Substitutions in a nanobody against a Hydrotalea receiver domain

The target is a response regulator receiver domain-containing protein from Hydrotalea.

Target sequence: MIITKSERKYMAKNLKVLLIDDSTIILTVMSEVLSTVPCVSSIKTSSAPVQALQTIEEFKPDVLLLDINMPEKNGIEVLKEVKENYPEVKVIMLTNHSTEYYRNTCFNIGAYQFIDKANEFDKIAPIMEKISTEADGILNAN

Starting nanobody, numbered sequentially along the chain: DVQLQESGGGLVQAGGSLRLSCAASGSTGRILIMGWWRQAPGKEREFVARIVLKSITTLADSVKGRFTISIDSAENTLALQMNRLKPEDTAVYYCFADDFNKYWGQGTQVTVSS

Structure prediction before any mutation:
């Protein structure tokens, strides 16, 4: 089957998304939002931040949505470990309260984006679409 | 603080239809999830349907194709349209809302006679 140039643009990269958050309502809401995004092909949720690297190795996500404030392990610590061991994974930090301190710290470590999970649910789809096109979401016709 | 008031329950013959409504009042601006759960006598409360961020709907497998959940865009009034009702749908139906705190209505009885 020969895929036309127009069809290759339509076949943007399908993203695998891992969500780590200890809040049941956030896991539910974010999963529902992500399931409406066409470029998201699979979603895995976890409330176990201490197992983040193992989960990443097994699931092989393109994108990690990562809560900052988790009782078992701080999300900034997880961010550091992920960027050291899986630098290709795009990490989007989630927070209940957006502060310049948390925002600057996360970006300096290598976070791709920072989202206020109480007020910015509408930013999820545009961010996924941006990642999809940046990660060669348009298949090369060659 | 959110208050939920259900209406529309009643007695209906198998194969019939009912439409439940739930009016939400109070501090409703931060509600992330609204939905319906039901409880038959002697059974645990079970999920029926939810709507997330006023737009994303999910239905339990047992009611897919028969029930539709919706929300009035101008009001915080949640609806459950129930078609092709079965005796197994007999239960008290509870409106539910979640804004990081969980809120329940008092429930409305639905009885489906064979």
């Amino acid at each position: 089957m020969i895929i036309t140039k127009s069809e290759r643009k339509y076949m943007a990269k399908n993203l695998k998304v891992l969500l780590i958050d200890d809040s049941t309502i956030i896991l539910t809401v974010m999963s529902e939002v992500l399931s409406t995004v066409p470029c998201v092909s699979s979603i895995k949720t976890s409330s176990a931040p201490v197992q983040a690297l193992q989960t990443i190795e097994e699931f092989k996500p393109d994108v990690l949505l990562l809560d900052i404030n988790m009782p078992e392990k701080n999300g900034i610590e997880v961010l550091k470990e992920v960027k050291e061991n899986y630098p290709e994974v795009k990490v989007i930090m989630l927070t209940n309260h957006s502060t310049e301190y948390y925002r600057n710290t996360c970006f300096n470590i290598g976070a791709y984006q920072f989202i206020d999970k109480a007020n910015e649910f509408d930013k999820i789809a545009p961010i996924m679409e941006k990642i999809s096109t940046e990660a060669d979401g348009i298949l090369n016709a060659n | 603080d959110v208050q939920l008031q259900e209406s529309g329950g009643g007695l209906v013959q198998a194969g019939g239809s009912l439409r439940l409504s739930c009016a939400a009042s109070g501090s409703t601006g931060r509600i992330l999830i609204m939905g319906w759960w039901r409880q038959a006598p002697g059974k645990e409360r079970e999920f029926v349907a939810r709507i997330v961020l006023k737009s994303i709907t999910t239905l339990a497998d047992s009611v897919k194709g028969r029930f539709t959940i919706s929300i009035d865009s101008a009001e915080n009034t949640l609806a459950l349209q129930m078609n092709r009702l079965k005796p197994e749908d007999t239960a008290v139906y509870y409106c539910f809302a979640d804004d990081f705190n969980k809120y329940w209505g008092q429930g409305t009885q639905v009885t489906v006679s064979s």

Every structure here, and every gain, loss or tie in binding, is a computational estimate and not a measurement.

The first candidate changes the binder's arginine 30 to lysine, arginine 50 to tyrosine, aspartate 98 to glutamine and phenylalanine 100 to tyrosine. Its predicted grip on the target loosens. In the starting design, Arg50 forms a salt bridge with target Glu32, Asp98 rests on target Ile25, and Phe100 covers target Ile25 and Ile26. The candidate cannot be placed reliably, so the loss of the charge pair is only a plausible cause. The starting design remains the reference, the best design so far.

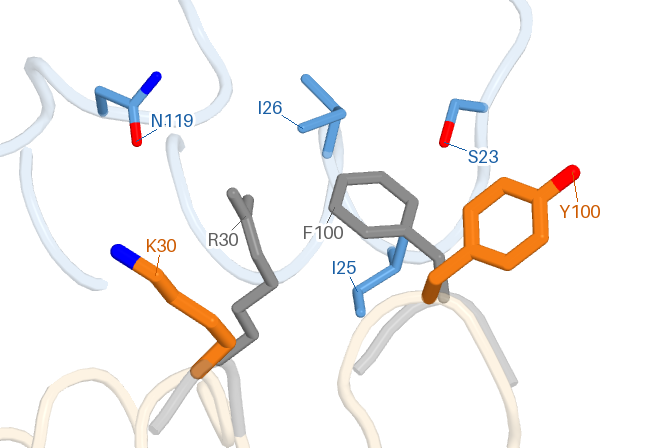
Phenylalanine 100 to tyrosine and arginine 30 to lysine on the reference pose, with old side chains gray, new ones orange, and target Ser23, Ile25, Ile26 and Asn119 blue. These views use one predicted model apiece and draw its polar contacts as dashes; a bond that most other predictions lack is treated as absent in the text.

Following threonine 57 to lysine and threonine 58 to arginine in CDR2, the complex is predicted to be far more stable. Thr58 offers target Glu32 a hydrogen bond, whereas Arg58 lies against that glutamate and forms a salt bridge with it. Position 57 makes no lasting contact before or after, so the arginine is the likelier contributor, although the two are not tested apart. Both substitutions enter the reference.

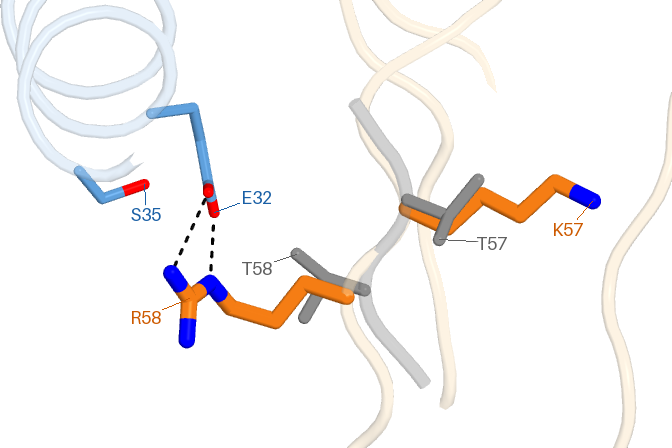
Threonine 58 to arginine and threonine 57 to lysine, with target Glu32 and Ser35.

Against this reference, a candidate with arginine 50 to histidine and aspartate 98 to glycine is expected to bind better. Arg50 touches target Thr28 and pairs with Glu32; the shorter His50 sits against Glu32 and hydrogen-bonds to it, which may suffice now that Arg58 supplies a charge. Gly98 almost lets go of target Ile25, and the surrounding contacts shift. The binder's Phe96 meets Ile25 as Leu32 and Phe100 leave it, Ile33 leaves target Thr28, Phe100 reaches target Asn96, and Lys102 hydrogen-bonds to target Thr24. Glycine may let CDR3 settle differently, but the credit belongs to the pair, and both are kept.

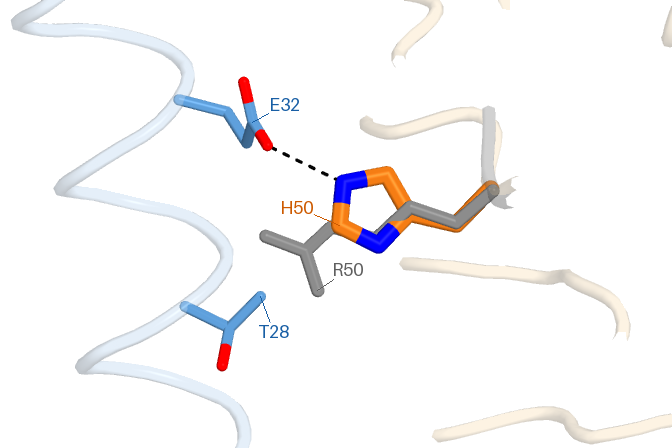
Arginine 50 to histidine, with target Thr28 and Glu32.

If aspartate 99 to alanine and phenylalanine 100 to tyrosine are applied, computed binding stays about level. Position 99 only grazes target Ile25 either way. Tyr100 gives up the contacts of Phe100 with target Ile26 and Asn96, and the contacts do not explain why this costs so little. The reference is unchanged.

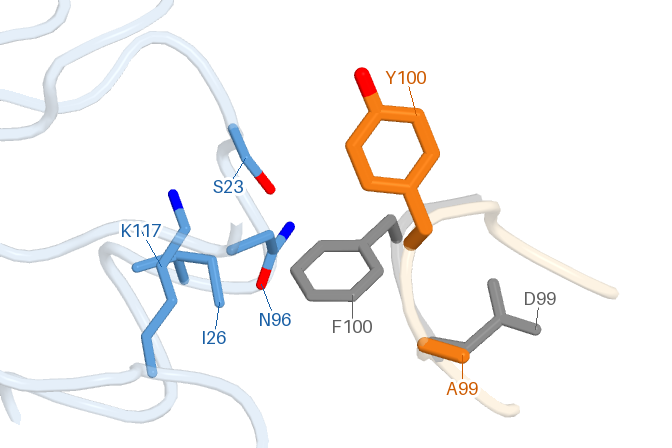
Phenylalanine 100 to tyrosine and aspartate 99 to alanine, with target Ser23, Ile26, Asn96 and Lys117.

For predicted binding, valine 52 to methionine with phenylalanine 96 to methionine is very harmful. In the reference, Val52 fits against Val29 and Glu32 on the target helix, and Phe96 against target Ile25. No dependable pose emerges. Methionine may be too long for the valine's place, or the lost ring may matter.

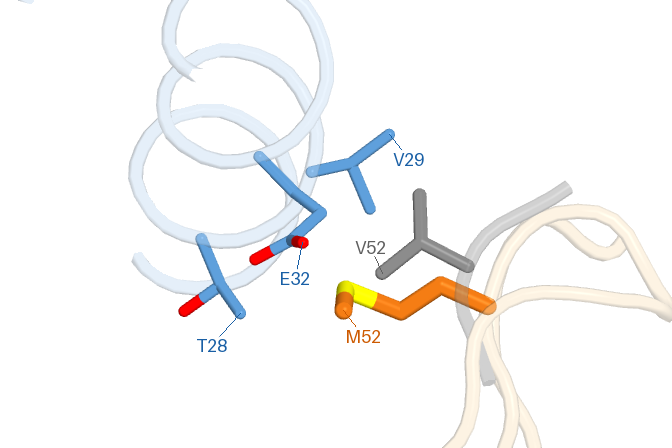
Valine 52 to methionine, with target Thr28, Val29 and Glu32.

The modelled effect of leucine 53 to isoleucine, arginine 58 to lysine, phenylalanine 96 to proline and aspartate 99 to glutamate is greatly reduced engagement. The reference's Leu53 contacts target Val29 and Phe121, but this candidate's placement is uncertain. Altered branching, a shorter cation at 58 and a proline at the base of CDR3 could each contribute.

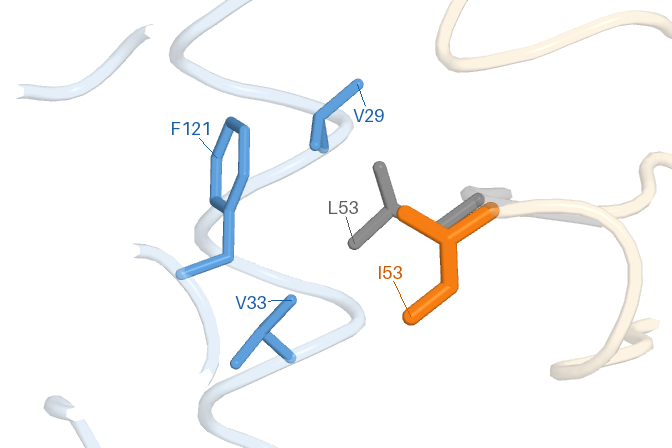
Leucine 53 to isoleucine on the reference pose, with target Val29, Val33 and Phe121.

The binder is next altered by isoleucine 33 to valine, valine 52 to threonine, arginine 58 to lysine and phenylalanine 96 to leucine. Its predicted hold weakens sharply, and no clear pose is found. The binder's Ile33, Val52 and Phe96 between them cover target Ile25 and Val29, so these conservative changes may together remove too much nonpolar surface. Lysine also keeps the charge at 58 without arginine's hydrogen-bonding geometry.

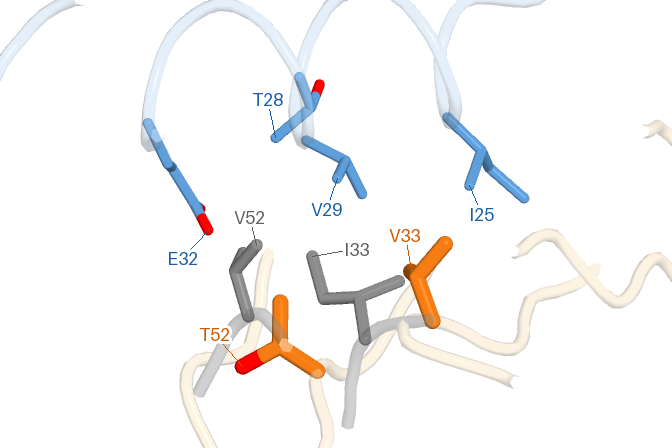
Isoleucine 33 to valine and valine 52 to threonine, with target Ile25, Thr28, Val29 and Glu32.

After glycine 29 to serine, arginine 30 to glycine, histidine 50 to arginine and serine 55 to arginine, the modelled complex is less stable. Of these positions only 50 touches the target, where arginine regains Thr28 and the salt bridge to Glu32. This suggests that histidine suits the site better when Arg58 is present, though the other substitutions could act through loop shape or charge.

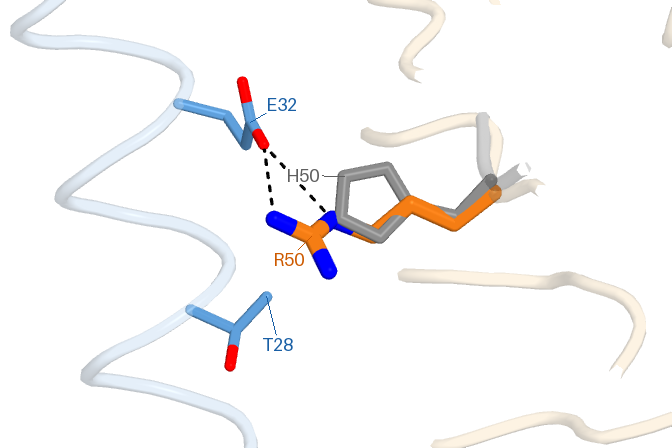
Histidine 50 to arginine, with target Thr28 and Glu32.

Compared with the reference, histidine 50 to arginine plus arginine 58 to threonine is predicted to bind far worse. This restores the starting arrangement at target Glu32, a salt bridge from 50 and a hydrogen bond from 58, while binder Ile33 loses target Val29. A salt bridge alone is apparently not enough; which position supplies it seems to matter.

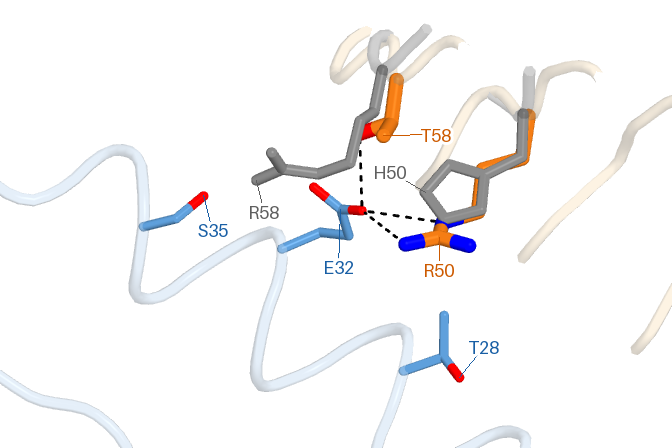
Histidine 50 to arginine and arginine 58 to threonine, with target Thr28, Glu32 and Ser35.

If histidine 50 goes to asparagine and leucine 53 to phenylalanine, expected binding falls steeply. The new contacts cannot be read with confidence. Asparagine may fail to reach target Glu32 as histidine does, or the ring may fit poorly where leucine meets target Val29 and Phe121.

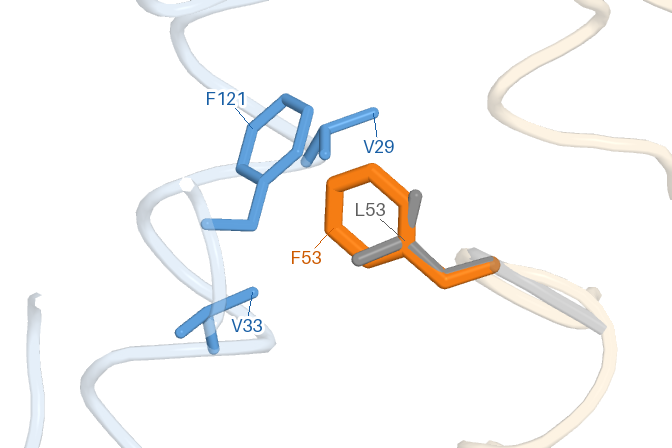
Leucine 53 to phenylalanine on the reference pose, with target Val29, Val33 and Phe121.

Taken together, leucine 32 to isoleucine, isoleucine 33 to phenylalanine, glycine 98 to phenylalanine and phenylalanine 100 to methionine are strongly detrimental to computed binding. Binder Ile32 keeps target Val29 and Phe121, Phe98 gains target Ile25 and Ile26, and Met100 trades target Asn96 for Phe121. However, binder Phe33 loses Ile25, Leu53 loses Val29, and Lys102 loses its hydrogen bond to target Thr24. The added rings may displace their neighbours more than they help.

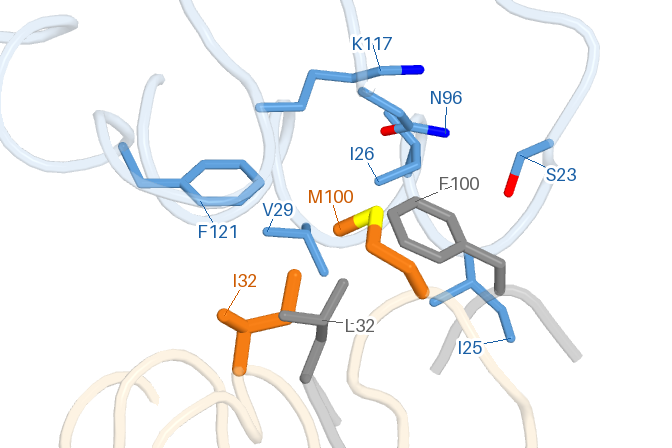
Phenylalanine 100 to methionine and leucine 32 to isoleucine, with target Ile25, Ile26, Val29, Asn96 and Phe121.

With leucine 53 to phenylalanine, arginine 58 to glutamate, phenylalanine 100 to leucine and lysine 102 to threonine, predicted engagement is much reduced. Glu58 puts a negative charge beside target Glu32, and repulsion in place of a salt bridge is the most obvious suspect. Thr102 also drops the hydrogen bond to target Thr24 and only brushes Ile25. Leu100 keeps its predecessor's partners, Phe53 adds target Val33 and binder Ile33 regains target Thr28, evidently without compensating.

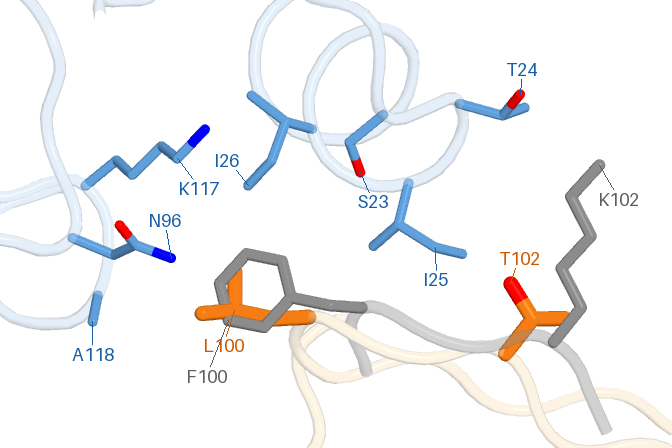
Phenylalanine 100 to leucine and lysine 102 to threonine, with target Thr24, Ile25, Ile26 and Asn96.

Another candidate carries valine 52 to isoleucine, arginine 58 to threonine, aspartate 99 to asparagine and phenylalanine 100 to aspartate. Its modelled grip is far looser. Ile52 keeps the valine's contacts, but Thr58 scarcely reaches target Glu32, and the binder's His50 and Ile56 lose that residue too. Asn99 stays peripheral, while Asp100 hydrogen-bonds to target Asn96 and abandons Ile26. The unravelling around Glu32 probably accounts for much of the loss.

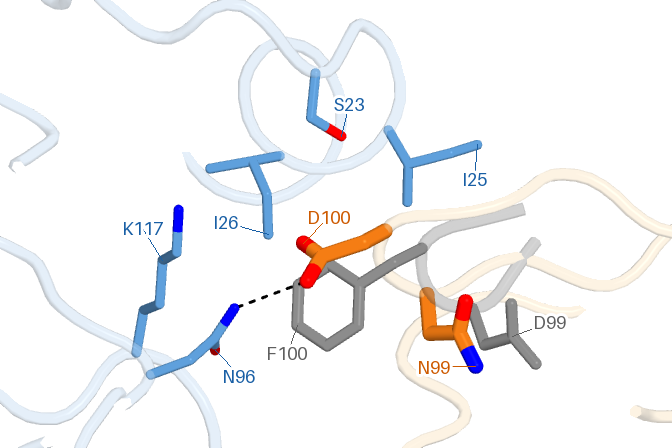
Phenylalanine 100 to aspartate and aspartate 99 to asparagine, with target Ser23, Ile25, Ile26 and Asn96.

Following valine 52 to proline and phenylalanine 100 to leucine, the complex is predicted to be much less stable, with no trustworthy pose. Leucine at 100 preserves the local contacts in an earlier candidate, so suspicion falls more on proline, which could distort CDR2 where it meets target Val29 and Glu32.

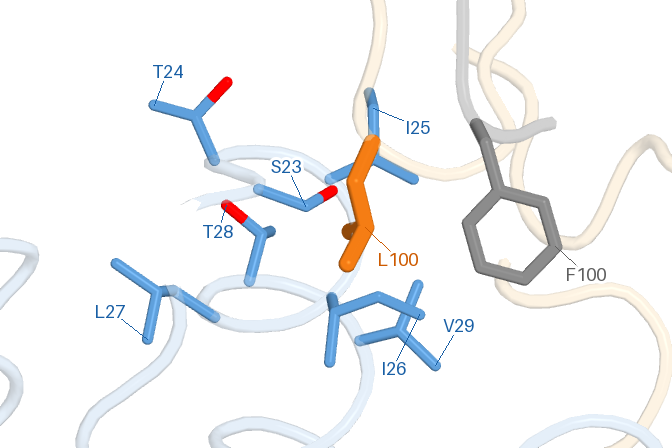
Phenylalanine 100 to leucine on the reference pose, with target Ser23 through Val29.

Relative to the reference, a candidate with arginine 58 to histidine, phenylalanine 96 to asparagine, phenylalanine 100 to asparagine and asparagine 101 to serine is expected to bind far worse. Its position on the target is unresolved. It probably forfeits the salt bridge to target Glu32, and it puts small polar groups where rings cover target Ile25 and Ile26.

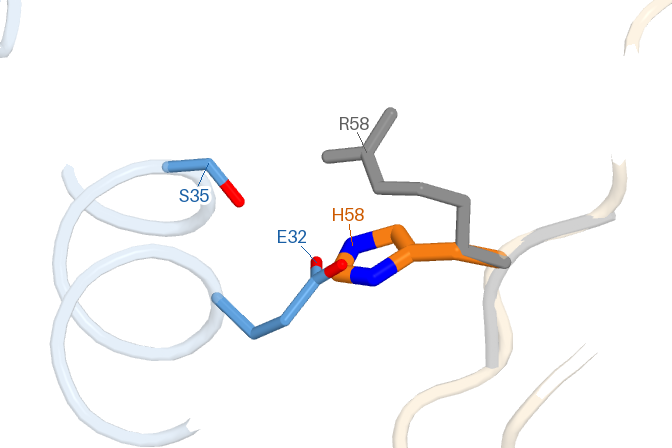
Arginine 58 to histidine on the reference pose, with target Glu32 and Ser35.

When glycine 29 to serine, arginine 30 to methionine, leucine 32 to isoleucine and aspartate 99 to tyrosine are applied, predicted binding rises. Where Asp99 hardly meets the target, Tyr99 lies against its Ile26, Val29, Lys117 and Phe121 and hydrogen-bonds to the Lys117 backbone. A ring with a polar tip suits such a nonpolar patch edged by main chain. Binder Met30 gains target Ala118, Ile32 keeps the leucine's partners, and Ser29 makes no steady contact. Phe100 moves from target Asn96 to Lys117 and Ala118, while Leu53 loses target Val29 and Lys102 its bond to target Thr24. Tyrosine looks like the main contributor but is not isolated, and all four substitutions join the reference.

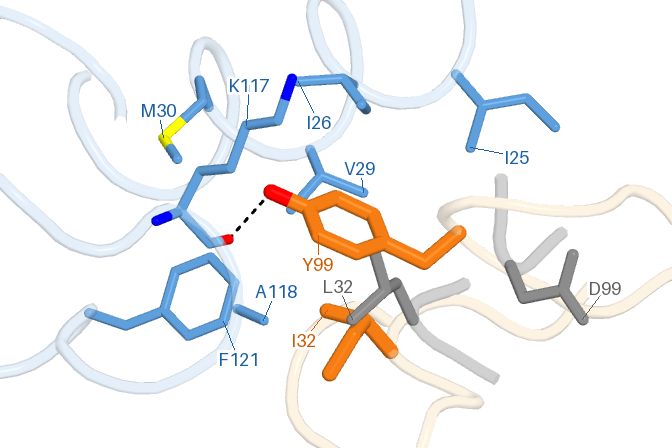
Aspartate 99 to tyrosine and leucine 32 to isoleucine, with target Ile26, Val29, Lys117, Ala118 and Phe121.

For computed binding, histidine 50 to serine with tyrosine 99 to valine is severely damaging, and no pose is well supported. Serine is probably too short to copy the histidine's contact with target Glu32, and valine too small to span target Ile26, Lys117 and Phe121. Either loss could be responsible.

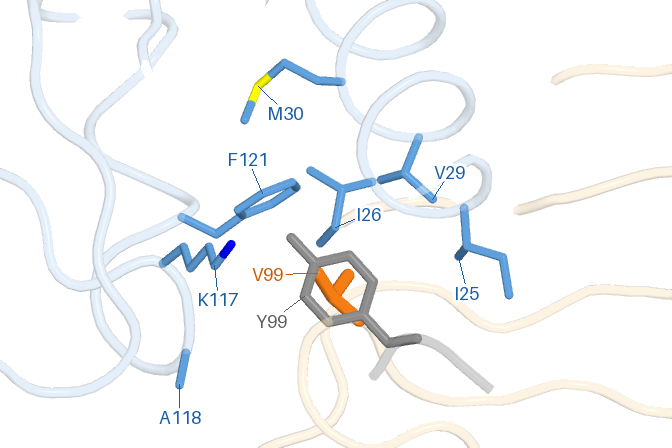
Tyrosine 99 to valine, with target Ile26, Val29, Lys117 and Phe121.

The predicted effect of arginine 58 to serine and tyrosine 99 to leucine is a large drop in engagement, again without a reliable pose. Serine cannot form the salt bridge to target Glu32, and leucine, though hydrophobic, has no hydroxyl to offer the backbone of target Lys117. Their shares of the loss cannot be separated.

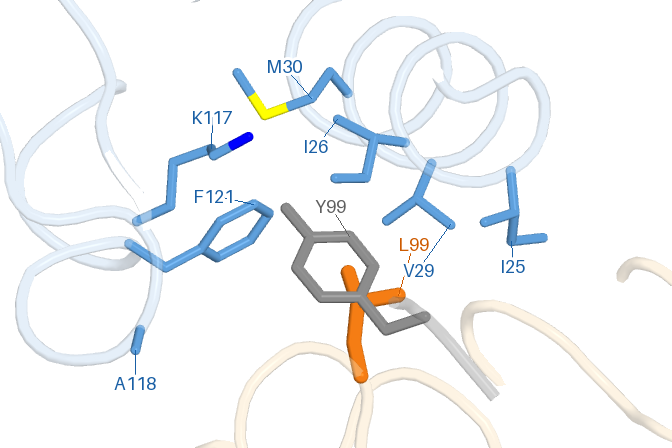
Tyrosine 99 to leucine, with target Ile26, Val29, Lys117 and Phe121.

The best design overall carries Ser29, Met30, Ile32, His50, Lys57, Arg58, Gly98 and Tyr99. It is predicted to bind far better than the starting nanobody, and its interface is modelled with confidence.

Final sequence: DVQLQESGGGLVQAGGSLRLSCAASGSTSMIIIMGWWRQAPGKEREFVAHIVLKSIKRLADSVKGRFTISIDSAENTLALQMNRLKPEDTAVYYCFAGYFNKYWGQGTQVTVSS

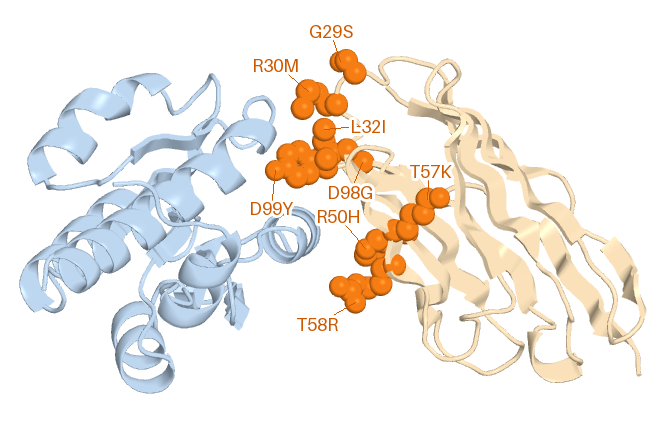
The whole final complex, with the target pale blue, the binder pale orange and side chains that differ from the start as orange spheres.

The predictions favor a binder that surrounds the target's Glu32 and covers the nonpolar surface beside it. At the glutamate, they favor arginine at binder position 58 for the salt bridge and histidine at 50 for a hydrogen bond, flanked by the aliphatic Val52 and Ile56. On the patch formed by target Ile26, Val29 and Phe121, they favor tyrosine at 99, which also reaches the backbone of target Lys117, with aliphatic side chains at binder positions 32, 33 and 53. The binder's Met30 and Phe100 extend this cover to target Ala118, and Lys102 lies against target Ile25.

The predictions disfavor candidates that replace Arg58, whether with an acid, a neutral residue or even lysine, and those that change Val52, shrink His50 or Tyr99, introduce proline at 52 or 96, add rings at 33 and 98 or at 53, or put small polar residues at 96 and 100. Because all these substitutions come in groups, each preference for a single position remains an inference.